The target is a DUF1233 family excisionase from Alkalinema sp. RU_4_3.

Target sequence: MNRDLMRGSEVRALLGISKKTLQRYRDDDWHEGIHYFKPKQQCYYNRPLIEDWIRNHGSDPAAHQRAMEAWLKANQTQKRSRG

Starting nanobody, numbered sequentially along the chain: QVQLQESGGGLVQAGGSLRLSCAASGNVILIKQMGWYRQAPGKERELVASITNKGGTYYADSVKGRFTISRDNAKNTVYLQMNSLKPEDTAVYYCAAAPRANSRTARLPESDVAYWGQGTQVTVSS

A model of the two together, with the target as the first chain:
């Protein structure tokens, strides 16, 4: 596990977003096993990748794609059953 | 790295059917949406059908009612069942995959596509 994990309330405070917006990002833009993890009922968020996404997804989506691929390579491939 | 491999193309008589398959391998966790594009000689590439991880689907008007997109999540595979084929369906069909989804419309715009297959030829004879 990455030491830069956030809880949902911390993500919402960091980004200034609602619970509903947080849900939409999980549904459409973020990947379980990369941007967030759900080991039980609560979600934990990968701060470095969330921050990279905020900086890059609109202006340089390829940079964020590379960041996700680099993270997967460094942390072993996650199985699809989580997503 | 995500790799997409199409299969199921070929030559078929008008009115016939084909089923295309697209198997994804590699870092498949990076995929949220998949679909099929096609390009006939001398024409622009067009979106045919797409499907999100949650099962939402989109079809181009030209294929609605004749083509059905589906997915098998256990096999990381998307299918295009093509029925009532016409000569104008003749094209190279490309599997496409995107790291984000459009949950409202299930459309897969070309600008969202991060991974393309090599293409499979479908030829419909009259």
């Amino acid at each position: 596990m990455n030491r830069d994990l956030m809880r949902g309330s911390e993500v919402r405070a960091l980004l200034g977003i609602s619970k509903k917006t947080l849900q939409r990002y999980r549904d459409d833009d973020w990947h379980e096993g990369i941007h967030y993890f759900k080991p039980k009922q609560q979600c934990y968020y990968n701060r470095p990748l969330i921050e990279d996404w905020i900086r890059n997804h609109g202006s340089d989506p390829a940079a964020h794609q590379r960041a996700m691929e680099a993270w997967l390579k460094a942390n072993q491939t996650q199985k699809r059953s989580r997503g | 790295q995500v790799q997409l491999q199409e299969s199921g193309g070929g030559l078929v008589q008008a009115g016939g059917s084909l089923r295309l398959s697209c198997a994804a391998s590699g870092n498949v966790i990076l995929i949220k949406q998949m679909g099929w594009y096609r390009q006939a000689p001398g024409k622009e590439r067009e979106l045919v059908a797409s499907i999100t991880n949650k099962g939402g689907t989109y079809y181009a008007d030209s294929v609605k009612g004749r083509f059905t997109i589906s997915r098998d999540n256990a096999k990381n595979t998307v299918y295009l069942q093509m029925n009532s084929l016409k000569p104008e369906d003749t094209a190279v069909y490309y599997c496409a995959a995107a790291p984000r989804a459009n949950s409202r419309t299930a459309r897969l715009p070309e600008s969202d596509v991060a991974y393309w297959g090599q293409g499979t030829q479908v030829t419909v004879s009259s």

All the structures and effects described here come from computational predictions of the binding interface, not from measurements.

The first mutant carries Ala114→Tyr in the nanobody's CDR3. Judged against the starting design, it confers improved predicted binding. Alanine makes no lasting contact with the target, whereas the tyrosine rests against Gln65 in a target helix. The larger ring probably covers surface that a methyl group cannot reach. This mutant becomes the incumbent, the design on which further edits are made.

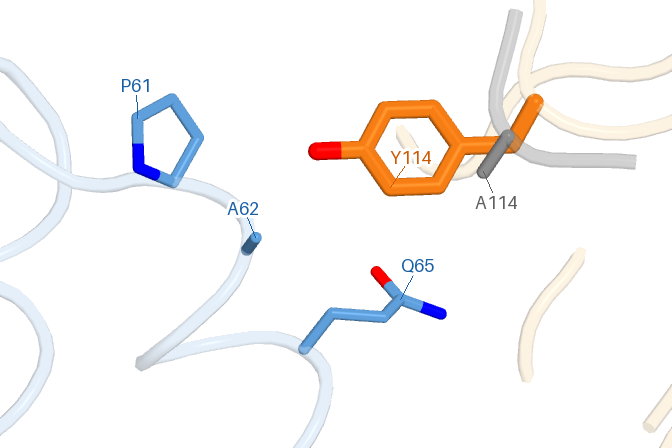
Ala114→Tyr near Pro61, Ala62 and Gln65, with the old side chain in gray, the new one in orange and target residues in blue. Only one of the repeated predictions is pictured each time, with dashes for its possible hydrogen bonds; the discussion ignores those that don't recur across predictions.

Upon Ile29→Tyr/Leu30→Ile/Arg100→Trp/Ser103→Gly, the modelled complex forms far less readily. No reliable pose emerges, so only the old contacts offer clues. In CDR1, Ile29 and Leu30 lie against a largely hydrophobic target patch that includes Ile34, Met68 and Leu72. In CDR3, Arg100 forms a salt bridge with the target's Asp29, and Ser103 hydrogen-bonds to its Asp28. Both regions change together, so no single edit can be blamed, and none is kept.

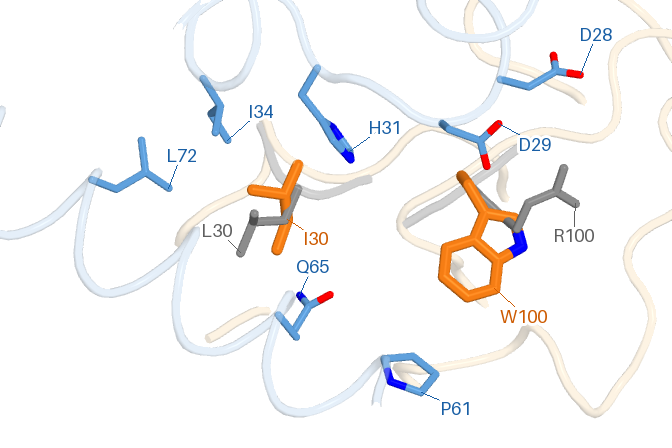
Arg100→Trp and Leu30→Ile, laid onto the earlier design's pose, near the target's Asp28, Asp29, Ile34 and Leu72.

With Ile29→Arg/Lys32→His/Ala101→His/Ser103→Asp in place, the binder is predicted to underperform the incumbent badly, and its placement is again uncertain. Arginine brings a charge to a position that faces the target's Ile34 and Leu72. Histidine lacks the reach of Lys32, which donates hydrogen bonds to the target backbone, and Asp103 puts an acid where serine bonded to the target's Asp28. Any of these could contribute, and the incumbent stays.

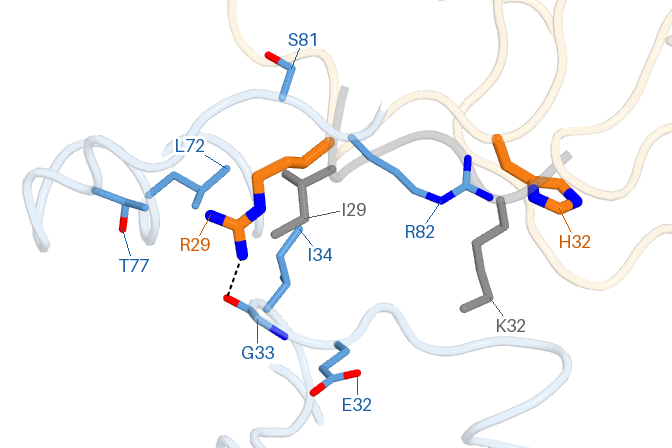
Ile29→Arg and Lys32→His, with the target's Glu32, Gly33, Ile34 and Leu72.

Asn53→Lys/Pro99→Ser likely favors complex formation. Position 53, in CDR2, has no steady contact before or after. At position 99, in CDR3, serine preserves proline's backbone hydrogen bond to the target's His31 and adds a bond to its Gln65, while the binder's Tyr115 picks up a bond to the target's Glu69. The new polar contacts are a plausible explanation, though the edits are not tested separately. Both are carried forward.

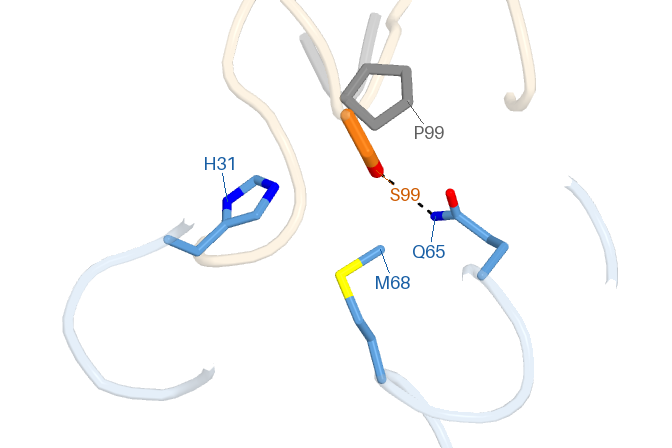
Pro99→Ser beside the target's His31, Gln65 and Met68.

The Met34→Glu/Thr52→Ser/Ala101→Val/Asn102→Asp mutant's affinity is estimated to be higher than the incumbent's. Binder positions 34 and 52 stay clear of the target. Val101 retains alanine's backbone-to-backbone hydrogen bond with the target's Asp28 and adds side-chain contact there, and the binder's Arg100 now nestles against Asp29.

That closer fit may outweigh two apparent costs: Asp102 places a negative charge near the target's Asp28, and Ser103 loses its backbone bond to the same residue. All four edits enter the incumbent, although each need not be helpful.

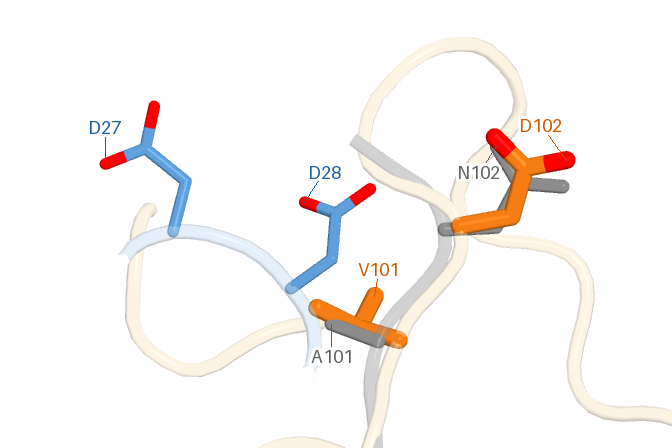
Ala101→Val and Asn102→Asp next to the target's Asp27 and Asp28.

Judged against the incumbent, Ile31→Thr/Lys32→Met confers greatly diminished predicted binding, with no dependable pose. The binder's Ile31 only grazes the target's His31. Lys32, however, lies along the target stretch from Asp28 to His31 and hydrogen-bonds to the backbone of Asp27 and Trp30. Methionine is similar in length but has neither the charge nor the hydrogen-bond donor, which makes it the likelier cause. The pair is dropped.

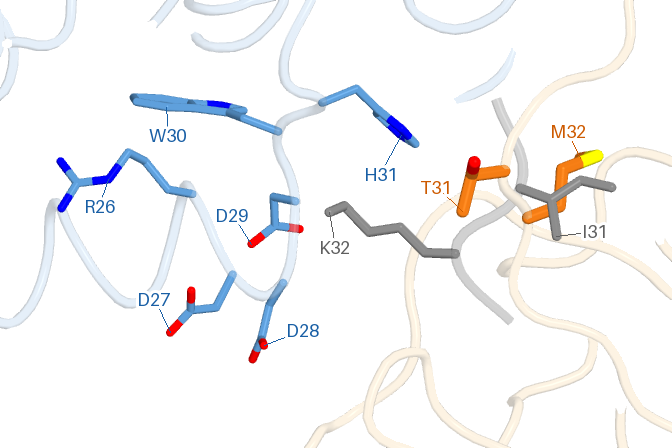
Lys32→Met and Ile31→Thr, laid onto the earlier design's pose, beside target residues Arg26 through His31.

Upon Arg100→Pro, the complex is predicted to form far less readily. Arginine both lies against the target's Asp29 and pairs with its charge, while proline only brushes Asp28 and Asp29. The neighboring Ser99 also loses its backbone bond to the target's His31, perhaps because proline constrains the loop. This lone edit shows that position 100 matters, though it cannot separate charge from loop shape. Arginine stays.

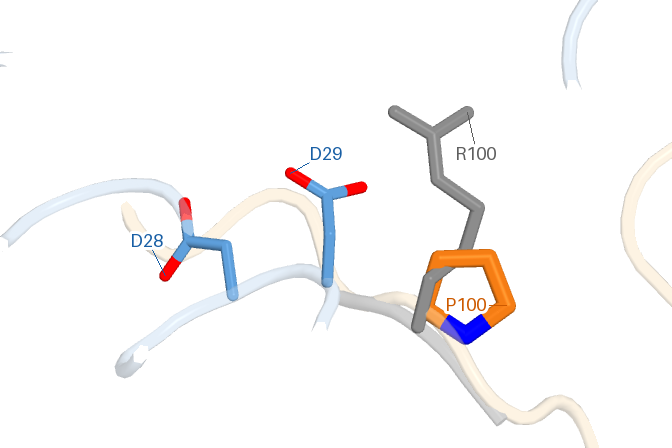
Arg100→Pro facing the target's Asp28 and Asp29.

With Ile31→Tyr/Tyr114→Asn in place, the binder underperforms the incumbent in the prediction. Tyr31 makes as little contact as isoleucine did. Asn114 still touches the target's Gln65 and even hydrogen-bonds to it, but gives up the ring's contact with Ala62. Elsewhere, the binder's Leu30 eases away from Ile34, and its Arg100 fits less closely against Asp29. The added bond seems not to repay the lost packing, and neither edit is retained.

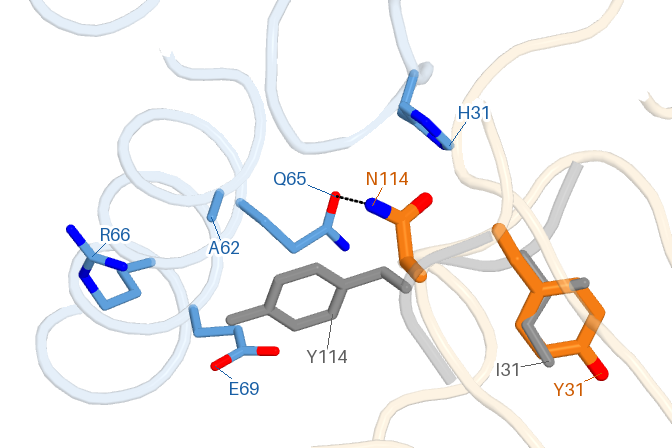
Tyr114→Asn and Ile31→Tyr, with the target's His31, Ala62, Gln65 and Glu69.

Ile31→Pro/Lys32→Arg likely disfavors complex formation, and strongly. Pro31 has no steady target contact. Arg32 keeps the positive charge and bonds to the target backbone at Asp27, Asp28 and Trp30, but the whole pose shifts. CDR1 finds some new contacts while losing Ile29's backbone bond to the target's His31, Asn27's contact with Leu72 and Leu30's with Ile34. Either a stiffer backbone or a bulkier charged group could be displacing the loop. The incumbent is unchanged.

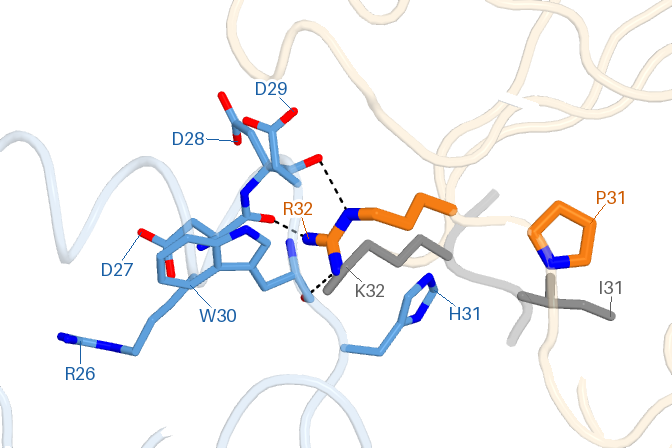
Lys32→Arg and Ile31→Pro along target residues Arg26 through His31.

The Val101→Leu mutant's affinity is estimated to be lower than the incumbent's. Leucine preserves both the backbone bond and the side-chain contact with the target's Asp28. The differences lie next door, where the binder's Asp102 moves away from Asp28, which ought to help, and its Arg100 loses its snug fit against Asp29. Compact, beta-branched valine may hold this part of CDR3 in a better shape, and it is kept.

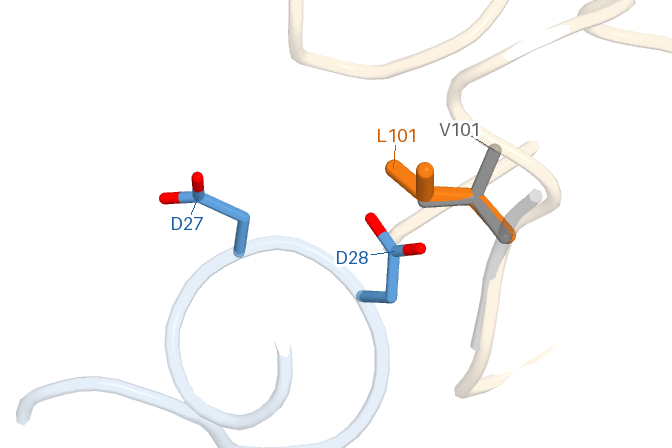
Val101→Leu beside the target's Asp27 and Asp28.

Judged against the incumbent, Ile29→Thr/Lys54→Leu/Arg100→Phe/Tyr114→Val confers much weaker predicted binding. Thr29 holds the backbone bond to the target's His31 but no longer covers Ile34 and Leu72. Leu54, in CDR2, gives up lysine's salt bridge to the target's Asp27. Phe100 touches Asp29 and His57 but offers no charge, and Val114 reaches Gln65 but not Ala62. With charge pairing and packing both eroded, the loss cannot be assigned to one edit. The set is discarded.

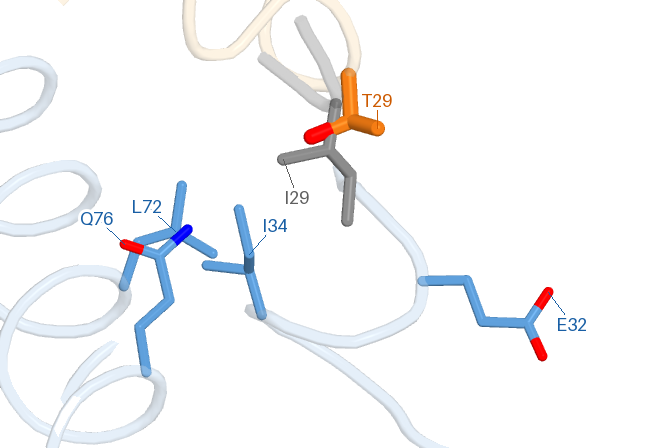
Ile29→Thr near the target's Glu32, Ile34, Leu72 and Gln76.

Upon Lys32→Arg/Tyr115→Leu, the modelled complex forms less readily. Leucine cannot replace Tyr115's hydrogen bonds to the target's Gln65 and Glu69, and it makes no steady contact. Arg32 bonds extensively to the target, including His31, yet the binder's Ile29 again loses its backbone bond to His31 and Asn27 again leaves Leu72. Seeing those losses in both Arg32 mutants suggests that arginine unsettles CDR1, although the missing tyrosine may matter as well. Neither edit is kept.

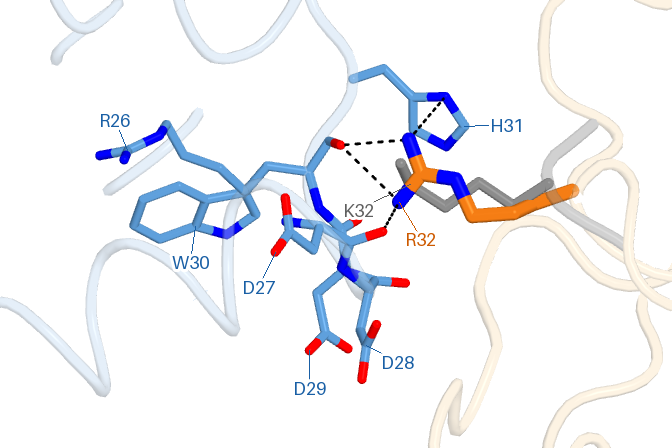
Lys32→Arg alongside target residues Arg26 through His31.

With Ser99→Asn in place, the binder is expected to underperform the incumbent. Asparagine makes the same bonds to the target's His31 and Gln65, and the binder's Tyr114 even gains one to the backbone of Ala62. However, both Lys32 and Arg100 of the binder lose close packing with the target's Asp29. The larger side chain may nudge its neighbors out of place, so serine remains.

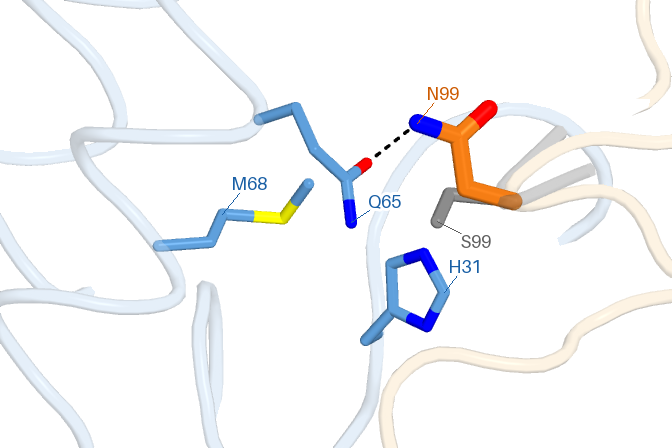
Ser99→Asn among the target's His31, Gln65 and Met68.

Leu30→Glu/Arg100→Tyr/Val101→Phe/Tyr115→His likely disfavors complex formation by a wide margin, and the model cannot settle on a pose. In the incumbent, Leu30 sits among the target's Ile34, Met68, Glu69 and Leu72, an unpromising place for a negative charge. The other edits remove the charge that pairs with the target's Asp29, enlarge position 101 and shorten the side chain that reaches Gln65 and Glu69. Their shares are unknown, and all are dropped.

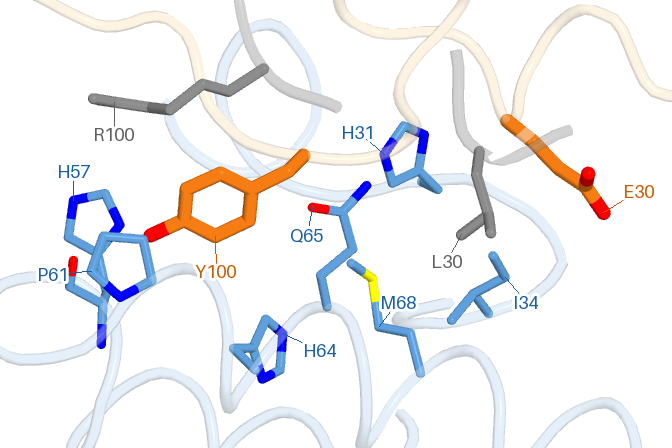
Leu30→Glu and Arg100→Tyr, with the target's His31, Ile34, His57 and Met68.

The Gln33→Asn/Ser99→Asn/Arg100→Lys/Asp102→Asn mutant's affinity is estimated to be far lower than the incumbent's. Binder position 33 stays off the interface, Asn99 keeps serine's bonds, and Asn102 removes the like-charge pairing with the target's Asp28. Lys100, although positive, forms no salt bridge and only skims the target's Asp28, Asp29 and His57. Arginine's reach and broad guanidinium group may be needed as well as its charge, but the other edits blur that inference. The incumbent holds.

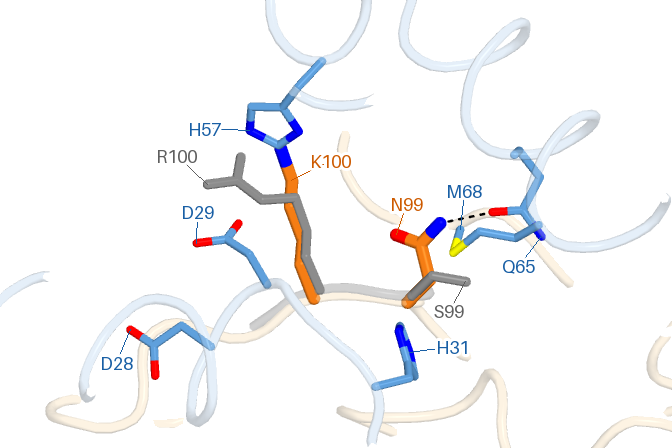
Ser99→Asn and Arg100→Lys, with the target's Asp28, Asp29, His31 and Gln65.

Judged against the incumbent, Val101→Tyr confers diminished predicted binding. The backbone bond to the target's Asp28 survives, but the ring fails to reproduce valine's side-chain contact. The binder's Ser103 regains its backbone bond to Asp28, while Arg100 loosens against Asp29, just as it does with leucine at 101. Extra bulk here appears to disturb the neighboring arginine, and valine stays.

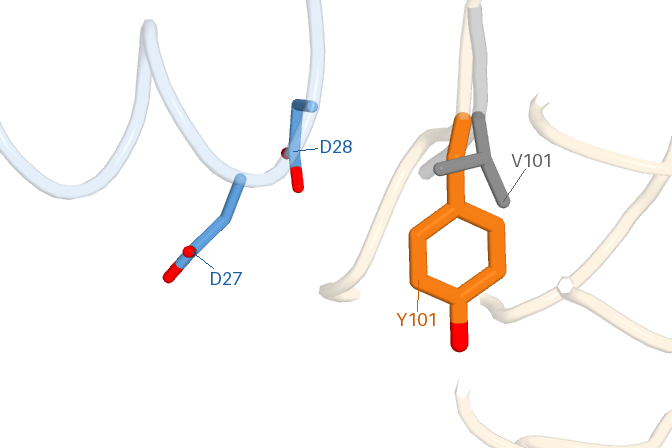
Val101→Tyr next to the target's Asp27 and Asp28.

Upon Lys32→Ser/Arg100→Phe/Tyr114→Trp/Tyr115→Val, the complex is predicted to form much less readily, with no trustworthy pose. The binder loses both positive side chains that meet the target's Asp28 and Asp29, along with the hydroxyl that bonds to Gln65 and Glu69. Those losses could easily mask any effect of tryptophan at 114, so its merit remains unknown. None of the edits goes forward.

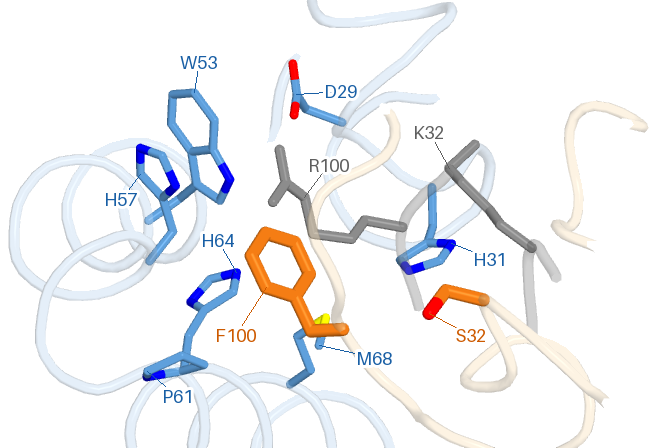
Lys32→Ser and Arg100→Phe, with the target's Asp29, His31, Trp53 and His57.

With Ser99→Asn/Arg100→Ser in place, the binder falls far short of the incumbent in the prediction. Asn99 again preserves the bonds to the target's His31 and Gln65, while the short, neutral Ser100 hardly reaches Asp28 or Asp29. Since Ser99→Asn alone costs less, the further drop points to the loss of arginine and its salt bridge. Both edits are set aside.

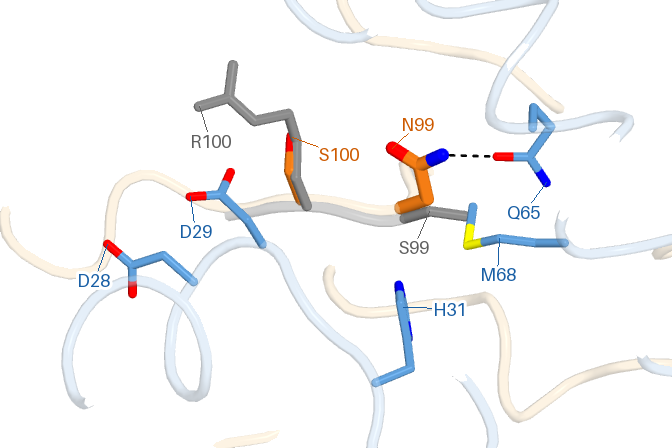
Ser99→Asn and Arg100→Ser near the target's Asp28, Asp29, His31 and Gln65.

Ser99→Gln/Asp112→Gln likely disfavors complex formation substantially. Gln99 retains the backbone bond to the target's His31 but only leans on Gln65, without hydrogen-bonding to it. Position 112 in CDR3 has no steady target contact in either form. Glutamine may be too long for position 99, though these small contact changes do not fully explain so large a drop. The incumbent stands.

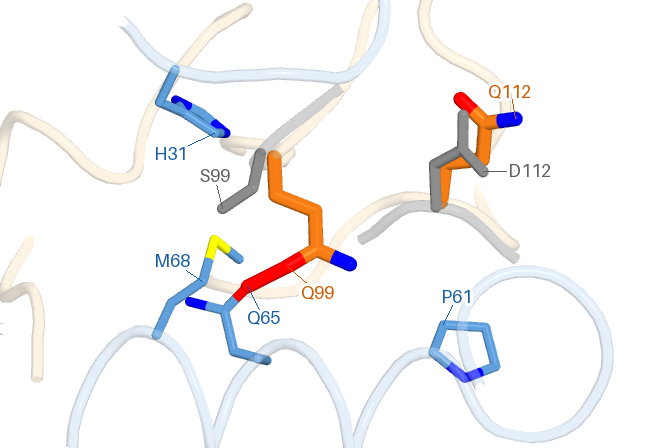
Ser99→Gln and Asp112→Gln, with the target's His31, Pro61, Gln65 and Met68.

The best design overall is therefore the fifth mutant, which accumulates Met34→Glu/Thr52→Ser/Asn53→Lys/Pro99→Ser/Ala101→Val/Asn102→Asp/Ala114→Tyr. It is predicted to bind far better than the starting nanobody, with moderate confidence in the modelled interface.

Final sequence: QVQLQESGGGLVQAGGSLRLSCAASGNVILIKQEGWYRQAPGKERELVASISKKGGTYYADSVKGRFTISRDNAKNTVYLQMNSLKPEDTAVYYCAAASRVDSRTARLPESDVYYWGQGTQVTVSS

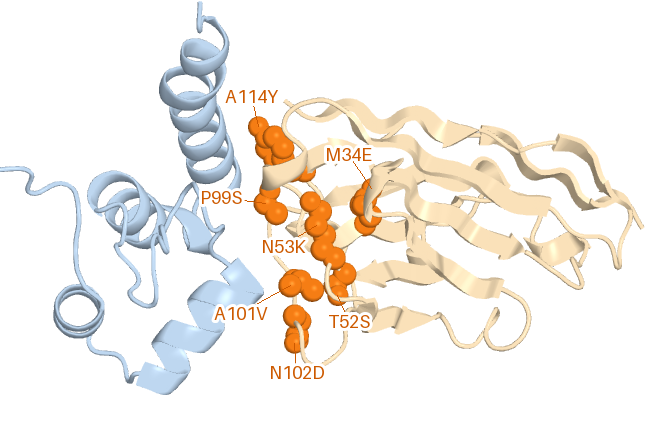
The whole final complex, with the target in pale blue, the binder in pale orange and side chains that differ from the start as orange spheres.

Against this target, the predictions favor a binder that meets the acidic run from Asp27 to Asp29 with well-placed positive side chains. Arg100, paired with the target's Asp29, has the strongest support. Lys32 bonds to the nearby target backbone and Lys54 pairs with Asp27, though these two are only ever changed alongside other edits. The target's Ile34, Met68 and Leu72 appear to suit the aliphatic Ile29 and Leu30 of CDR1, and its His31 takes backbone bonds from binder positions 29 and 99.

Along the target helix bearing Ala62, Gln65 and Glu69, the models favor an aromatic ring at binder position 114, a hydrogen-bonding tyrosine at 115 and a small polar serine at 99. Compact valine suits position 101, against the target's Asp28. They disfavor larger side chains at 99 and 101, and every mutant that replaces Lys32 or Arg100 fares worse, even when the charge is conserved. An added hydrogen bond seems a poor trade when it loosens the packing around it.